The target is an ASCH domain-containing protein.

Target sequence: MEYRVRAKFVLKKLPAFYQVLVDGTVANQKPDGAEIVSSMKQAKITGPDTIEWFETCYCPSPLKHERETVYDEYLENIETDLVQERGEIEGDSFWSFLEIHSKT

Starting nanobody (VHH), numbered sequentially along the chain: EVQLVESGGGLVQAGGSLRLSCAASGFTVGPYWMDWYRQAPGKQRVVVASIETDGVTVYSNSVKGRFTISRDNAKNTVYLQMNSLKPEDTAVYYCAALKTSEDDNLIVYWGQGTQVTVSS

Folding the sequences together gives this model.
Amino acid sequence: MEYRVRAKFVLKKLPAFYQVLVDGTVANQKPDGAEIVSSMKQAKITGPDTIEWFETCYCPSPLKHERETVYDEYLENIETDLVQERGEIEGDSFWSFLEIHSKT
Amino acid sequence: EVQLVESGGGLVQAGGSLRLSCAASGFTVGPYWMDWYRQAPGKQRVVVASIETDGVTVYSNSVKGRFTISRDNAKNTVYLQMNSLKPEDTAVYYCAALKTSEDDNLIVYWGQGTQVTVSS
Repeated sequence: MEYRVRAKFVLKKLPAFYQVLVDGTVANQKPDGAEIVSSMKQAKITGPDTIEWFETCYCPSPLKHERETVYDEYLENIETDLVQERGEIEGDSFWSFLEIHSKT
Repeated sequence: EVQLVESGGGLVQAGGSLRLSCAASGFTVGPYWMDWYRQAPGKQRVVVASIETDGVTVYSNSVKGRFTISRDNAKNTVYLQMNSLKPEDTAVYYCAALKTSEDDNLIVYWGQGTQVTVSS
């Protein structure tokens, strides 16, 4: 199933979030760690502190494992909408924002 | 009215230089992080440079060593000096001002953009 996901990022948490996304911590988590990293690299900023992305999930509860292991620690107000296919999200690169704003 | 206005864009040959300016009105830039973004044709808009309130600068790897961001709070203006320009630097360049509110929400103001075209 394809989900359009929306969440609020927290500026003060971005250094820690970026660190786990790039140092292998998230990427090595099974079964979905590599997909989580890929999702954050594709995420778009659609409001001042709002990001959106598409994620594939086959579980009965949308993104349950991804939220419990990564997303809930670093993101707030996570909302999921079931979609039939991935579309286009208009917005700025969250990953480029992370790379710049994760240095203290 | 809050406004950011970019200027200094134009056509330049590869290897050349340009200096962009971002003038703020309706607010003071001092308490804000100032970013430069760019959007190449058909690409997503990305952050390439940032300067914090204390003057600390950060750059994307694609521009590090070639671009320099600076701020002049007395003139309420932020600059992007672009040296050793390449065709892949062709984009619309936007400045943005960012500040965290007391409620930890992000306040962002945007400029309208200025075109930079680098010919081979």

All structures and binding outcomes here are predictions from modelled complexes, not measurements.

## Trial 1: E52Y

Glu52 in the binder's CDR2 only grazes target Lys103, and E52Y replaces it with tyrosine. Carrying this mutation, the binder is predicted to bind far more weakly than the starting design, which remains the running best. The variant has no reliably modelled placement on the target, so there are no new contacts to inspect. Losing the negative charge near that lysine may matter, as may the added bulk.

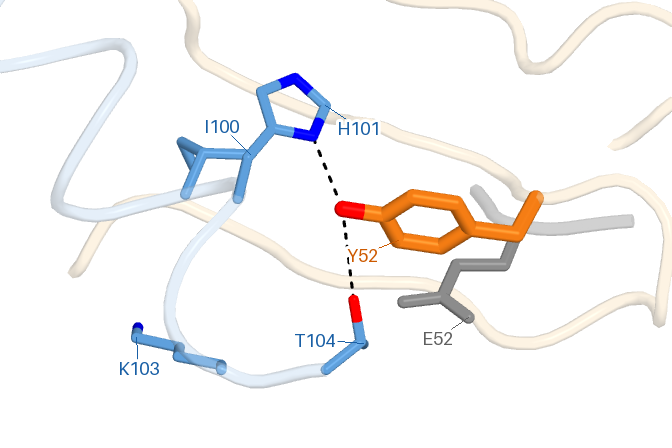
E52Y near target Ile100, His101, Lys103 and Thr104, with the old side chain in gray, the new one in orange and target residues in blue. In every panel, a dashed line is a polar contact in that particular model; the text follows the consensus of the predictions, so the two can differ.

## Trial 2: T100I

Binder Thr100, in CDR3, lightly brushes target Leu11. With T100I, the modelled complex seems more loosely bound than the running best, so threonine stays. The isoleucine rests against Leu11, as binder Leu106 now does too, but Leu106 loses its backbone hydrogen bond to target Asp49. Closer packing here may shift the loop out of a better position.

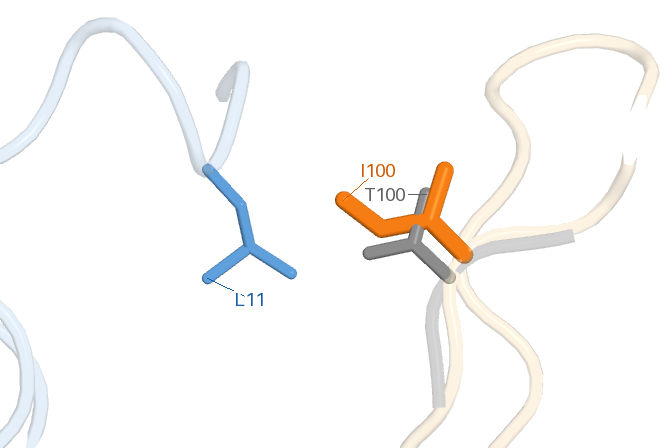
T100I beside target Leu11.

## Trial 3: P31D

Pro31 sits in the binder's CDR1 and has no lasting contact with the target. Changing it to aspartate, P31D, is predicted to strengthen binding, and this variant becomes the running best. Asp31 makes no steady contact either, so the contacts don't explain the gain. Removing proline's backbone restriction could let the loop settle differently.

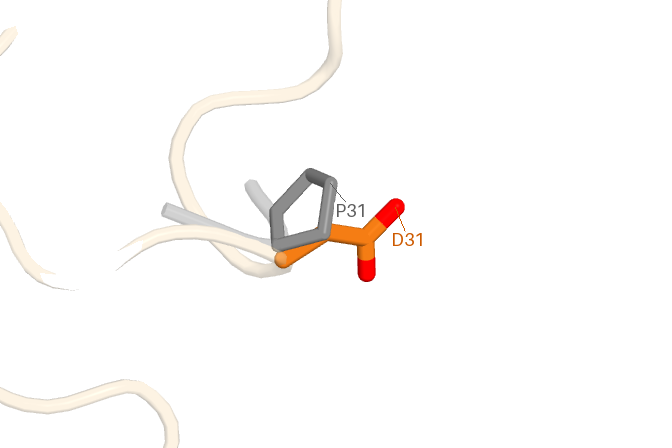
P31D, with no target residue close enough to be drawn.

## Trial 4: V56T

V56T swaps a methyl group for a hydroxyl at binder Val56, a CDR2 residue with no steady partner on the target. One would expect this variant to bind about as tightly as the running best, and it is not carried forward. Thr56 finds no partner either, which probably explains why a similarly shaped polar residue is tolerated.

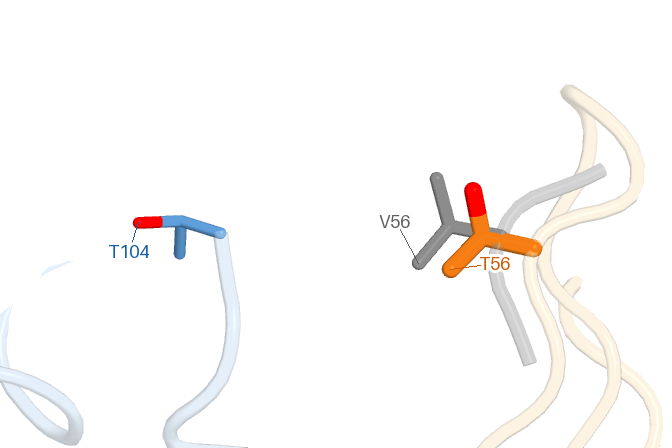
V56T near target Thr104.

## Trial 5: L106E

Binder Leu106, in CDR3, lies against target Phe9, Pro48 and Asp49 and makes a backbone hydrogen bond to Asp49. With L106E, the binder's predicted hold on the target loosens sharply, and the running best stands. No dependable binding arrangement emerges. The likely cost is the loss of leucine's fit, compounded by a carboxylate next to nonpolar residues and the acidic Asp49.

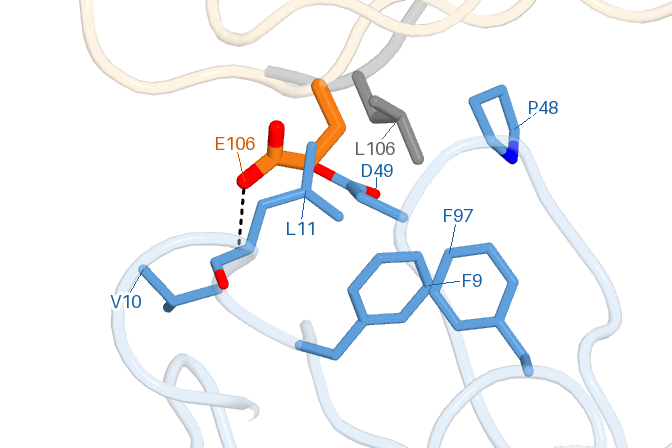
L106E among target Phe9, Val10, Leu11, Pro48, Asp49 and Phe97.

## Trial 6: T100D

T100D puts an acid in place of CDR3 Thr100, which just reaches target Leu11. For this variant, predicted affinity declines relative to the running best, so the mutation is dropped. Asp100 sits against Leu11, as isoleucine did. Since both a nonpolar and a charged replacement add contact yet fare worse, threonine may be valuable for the loop shape it supports.

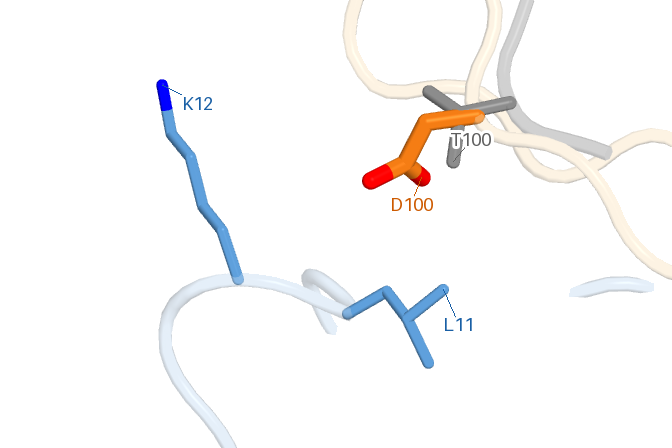
T100D beside target Leu11 and Lys12.

## Trial 7: D35T

Binder Asp35, in CDR1, hydrogen-bonds to target His101. Carrying D35T, the binder is predicted to bind far less well than the running best, which keeps its aspartate. The variant cannot be placed on the target with confidence. Threonine can form hydrogen bonds, but it probably lacks the reach and charge that suit aspartate to this histidine.

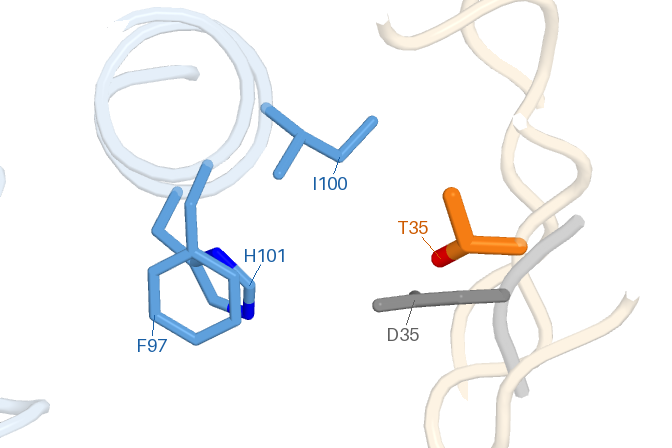
D35T near target Phe97, Ile100 and His101.

## Trial 8: D35P

D35P replaces the same binder aspartate, the partner of target His101, with proline. The computed complex seems much more loosely bound than the running best, and the mutation is set aside. Again, no trustworthy pose is available. Proline's side chain cannot make the hydrogen bond and may distort the backbone, so both replacements point to a need for the carboxylate.

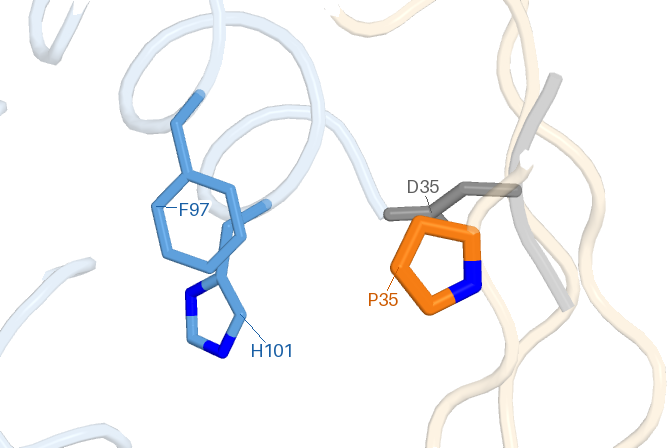
D35P near target Phe97 and His101.

## Trial 9: L106I

L106I moves a methyl branch in the CDR3 leucine that meets target Phe9, Pro48 and Asp49. This mutation is predicted to weaken binding greatly, leaving the running best in place. Ile106 still touches all three and adds target Leu11, but the backbone hydrogen bond to Asp49 is gone. Branching next to the backbone may disturb that bond, which suggests that being hydrophobic is not enough here.

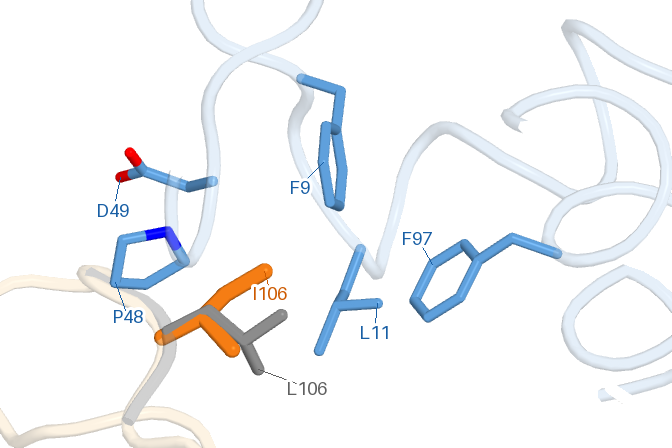
L106I among target Phe9, Leu11, Pro48, Asp49 and Phe97.

## Trial 10: E52L

In the running best, CDR2 Glu52 has no persistent contact with the target. One would expect the E52L variant to bind far more weakly, so glutamate is retained. The variant gives no convincing pose, and direct contacts don't account for the loss. Leucine is close to glutamate in size, which makes lost charge or polarity a likelier cause than bulk.

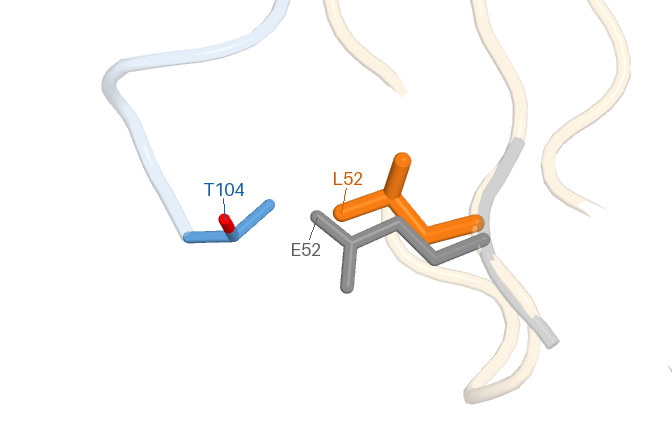
E52L near target Thr104.

## Trial 11: W33I

Binder Trp33, in CDR1, presses against target Leu11 and His101. With W33I, the binder's predicted hold on the target tightens greatly, and the mutation joins P31D in the running best. Ile33 only skims those two residues, while binder Asp104 in CDR3 gains packing against target Val10 and Lys12. The large indole ring may have been propping the surfaces apart, with the smaller side chain letting CDR3 move closer.

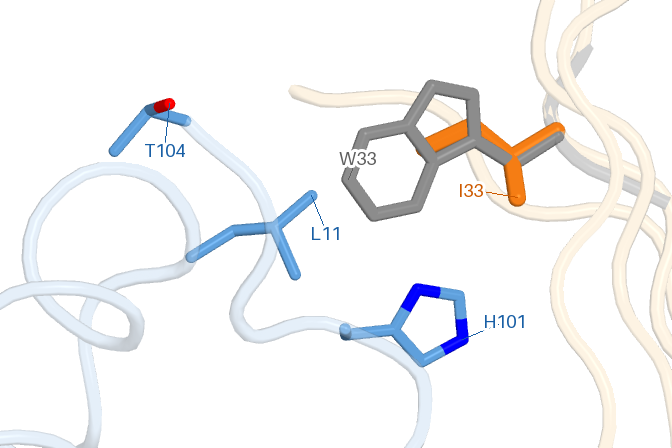
W33I near target Leu11, His101 and Thr104.

## Trial 12: E52F

Binder Glu52 now makes glancing contact with target His101 and Lys103. For the E52F variant, computed affinity declines steeply, and the running best is unchanged. Phe52 leans on target His101 and Thr104, but binder Asp104 loses its packing against target Val10 and Lys12. The ring may tilt the binder, though what all three replacements at this position share is removal of the acid.

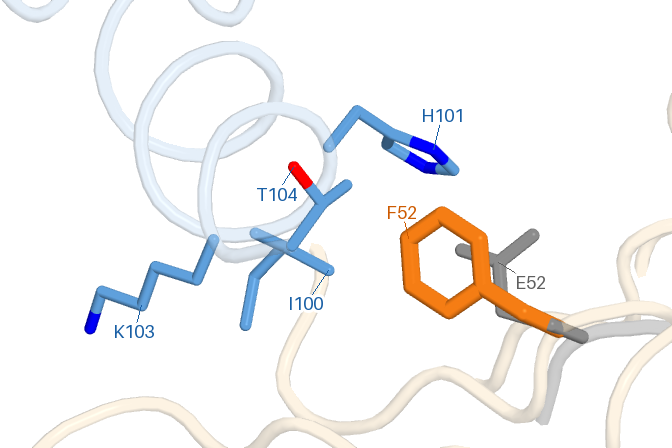
E52F near target Ile100, His101, Lys103 and Thr104.

## Trial 13: N105D

Binder Asn105, in CDR3, forms a hydrogen bond with target Lys8. Carrying N105D, the binder is essentially unchanged in predicted binding, so the running best keeps asparagine. Asp105 makes a salt bridge with Lys8 but also sits close to the negatively charged target Asp49. The attraction and repulsion plausibly cancel.

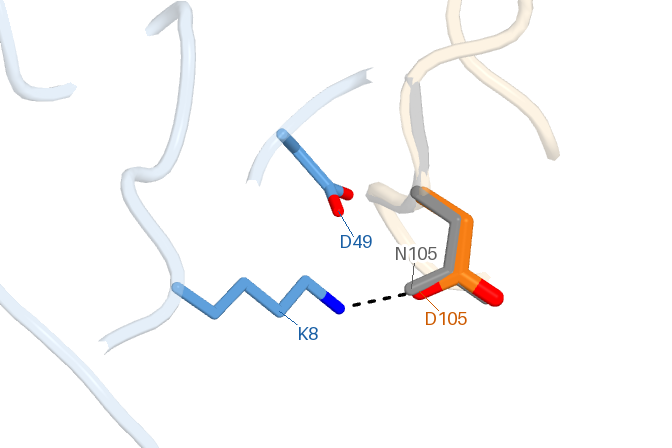
N105D beside target Lys8 and Asp49.

## Trial 14: L106Y

L106Y puts a phenol ring where the CDR3 leucine nestles against target Phe9, Pro48 and Asp49. The modelled complex seems far more loosely bound than the running best, and leucine stays. Tyr106 contacts target Phe9, Val10, Leu11 and Asp49, but gives up Pro48 and the backbone hydrogen bond. Binder Glu52 gains a hydrogen bond to target Thr104, while binder Asp104 loses its packing with target Val10 and Lys12 and its salt bridge to Lys12. The ring probably displaces the loop.

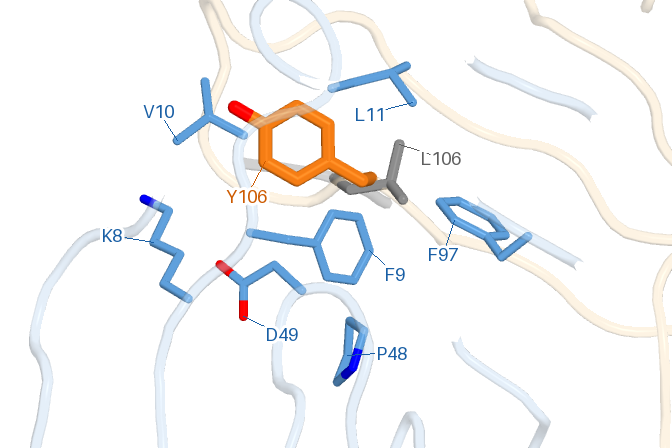
L106Y among target Lys8, Phe9, Val10, Leu11, Pro48, Asp49 and Phe97.

## Trial 15: S50Q

Binder Ser50, in CDR2, is in marginal contact with target Ile100 and His101. Lengthening it to glutamine, S50Q, is predicted to weaken binding severely, so the running best stands. Gln50 lies against Ile100 and hydrogen-bonds to His101, yet binder Asp104 loses its packing with target Lys12. The longer side chain may act as a wedge, making local contacts at the expense of the overall fit.

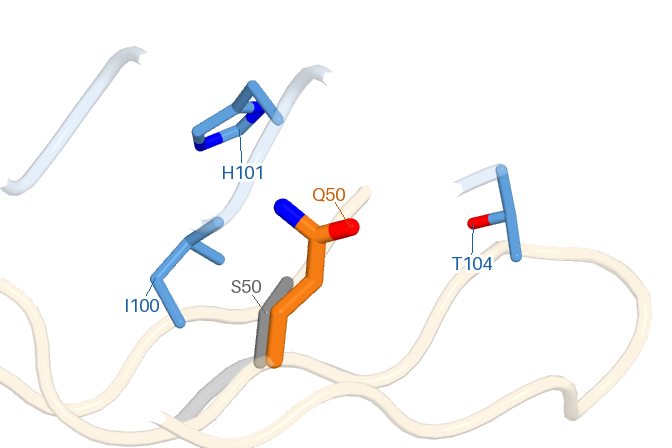
S50Q near target Ile100, His101 and Thr104.

## Trial 16: L106F

L106F substitutes a nonpolar ring for binder Leu106, which contacts target Phe9, Pro48 and Asp49. With this mutation, the predicted hold on the target is much looser than in the running best, and the change is not kept. Phe106 retains Pro48 and Asp49 but loses Phe9 and the backbone hydrogen bond. Binder Asp104 also loses packing with target Lys12, and binder Asn105 its hydrogen bond to target Lys8. This stretch of CDR3 appears to depend on leucine's particular shape.

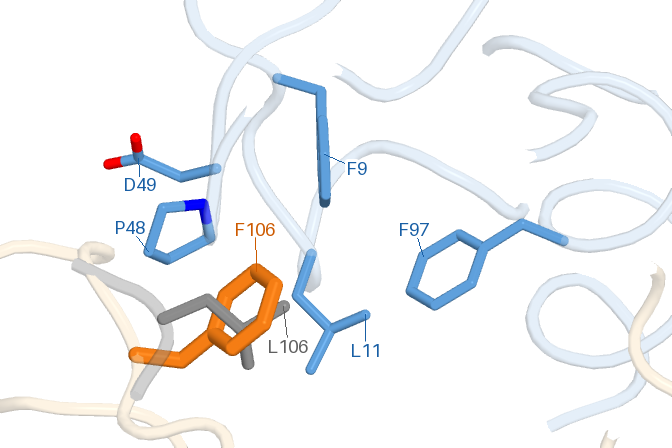
L106F among target Phe9, Leu11, Pro48, Asp49 and Phe97.

## The overall best

The top-ranked variant carries P31D and W33I. It is predicted to bind far better than the starting design, and its interface is modelled with confidence.

Final sequence: EVQLVESGGGLVQAGGSLRLSCAASGFTVGDYIMDWYRQAPGKQRVVVASIETDGVTVYSNSVKGRFTISRDNAKNTVYLQMNSLKPEDTAVYYCAALKTSEDDNLIVYWGQGTQVTVSS

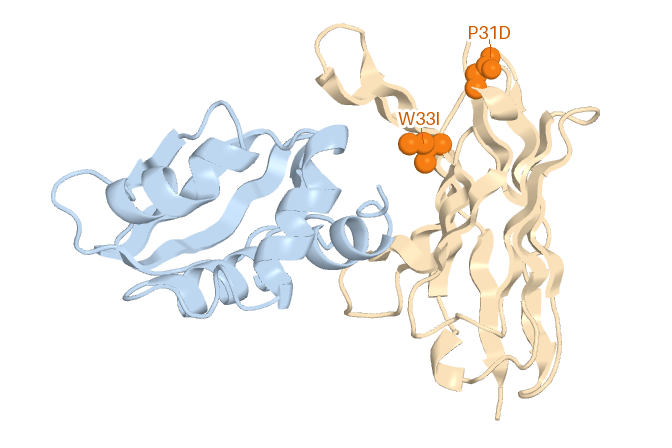
The whole final complex, with the target in pale blue, the binder in pale orange and the side chains changed by P31D and W33I as orange spheres.

## What this target wants from a binder

In CDR3, the predictions favor leucine at 106, against target Phe9, Pro48 and Asp49 and with its backbone hydrogen bond intact. Alongside it, binder Asp104 pairs with target Lys12, and either asparagine or aspartate at 105 engages target Lys8. Threonine is preferred at binder position 100.

In CDR1 and CDR2, they favor Asp35 as the partner of target His101, isoleucine over tryptophan at 33 and a small serine at 50. Asp31 and Glu52 are also preferred despite having little or no direct contact, while position 56 accepts valine or threonine.

The binder's framework residues Gln44 to Val47 meet target Asp92, Ser93, Ser96, Phe97 and Ile100, including a salt bridge from Arg45 to Asp92. Binder Val58, Leu98 and Val108 add nonpolar packing. None of these is varied, so their preferences remain untested.

The predictions argue against removing the acids at 35 and 52, adding bulk at 33 or 50, and replacing Leu106, even with its isomer. They favor side chains that leave CDR3 seated against the target, since a new local contact often comes with weaker predicted binding when that loop loses its own.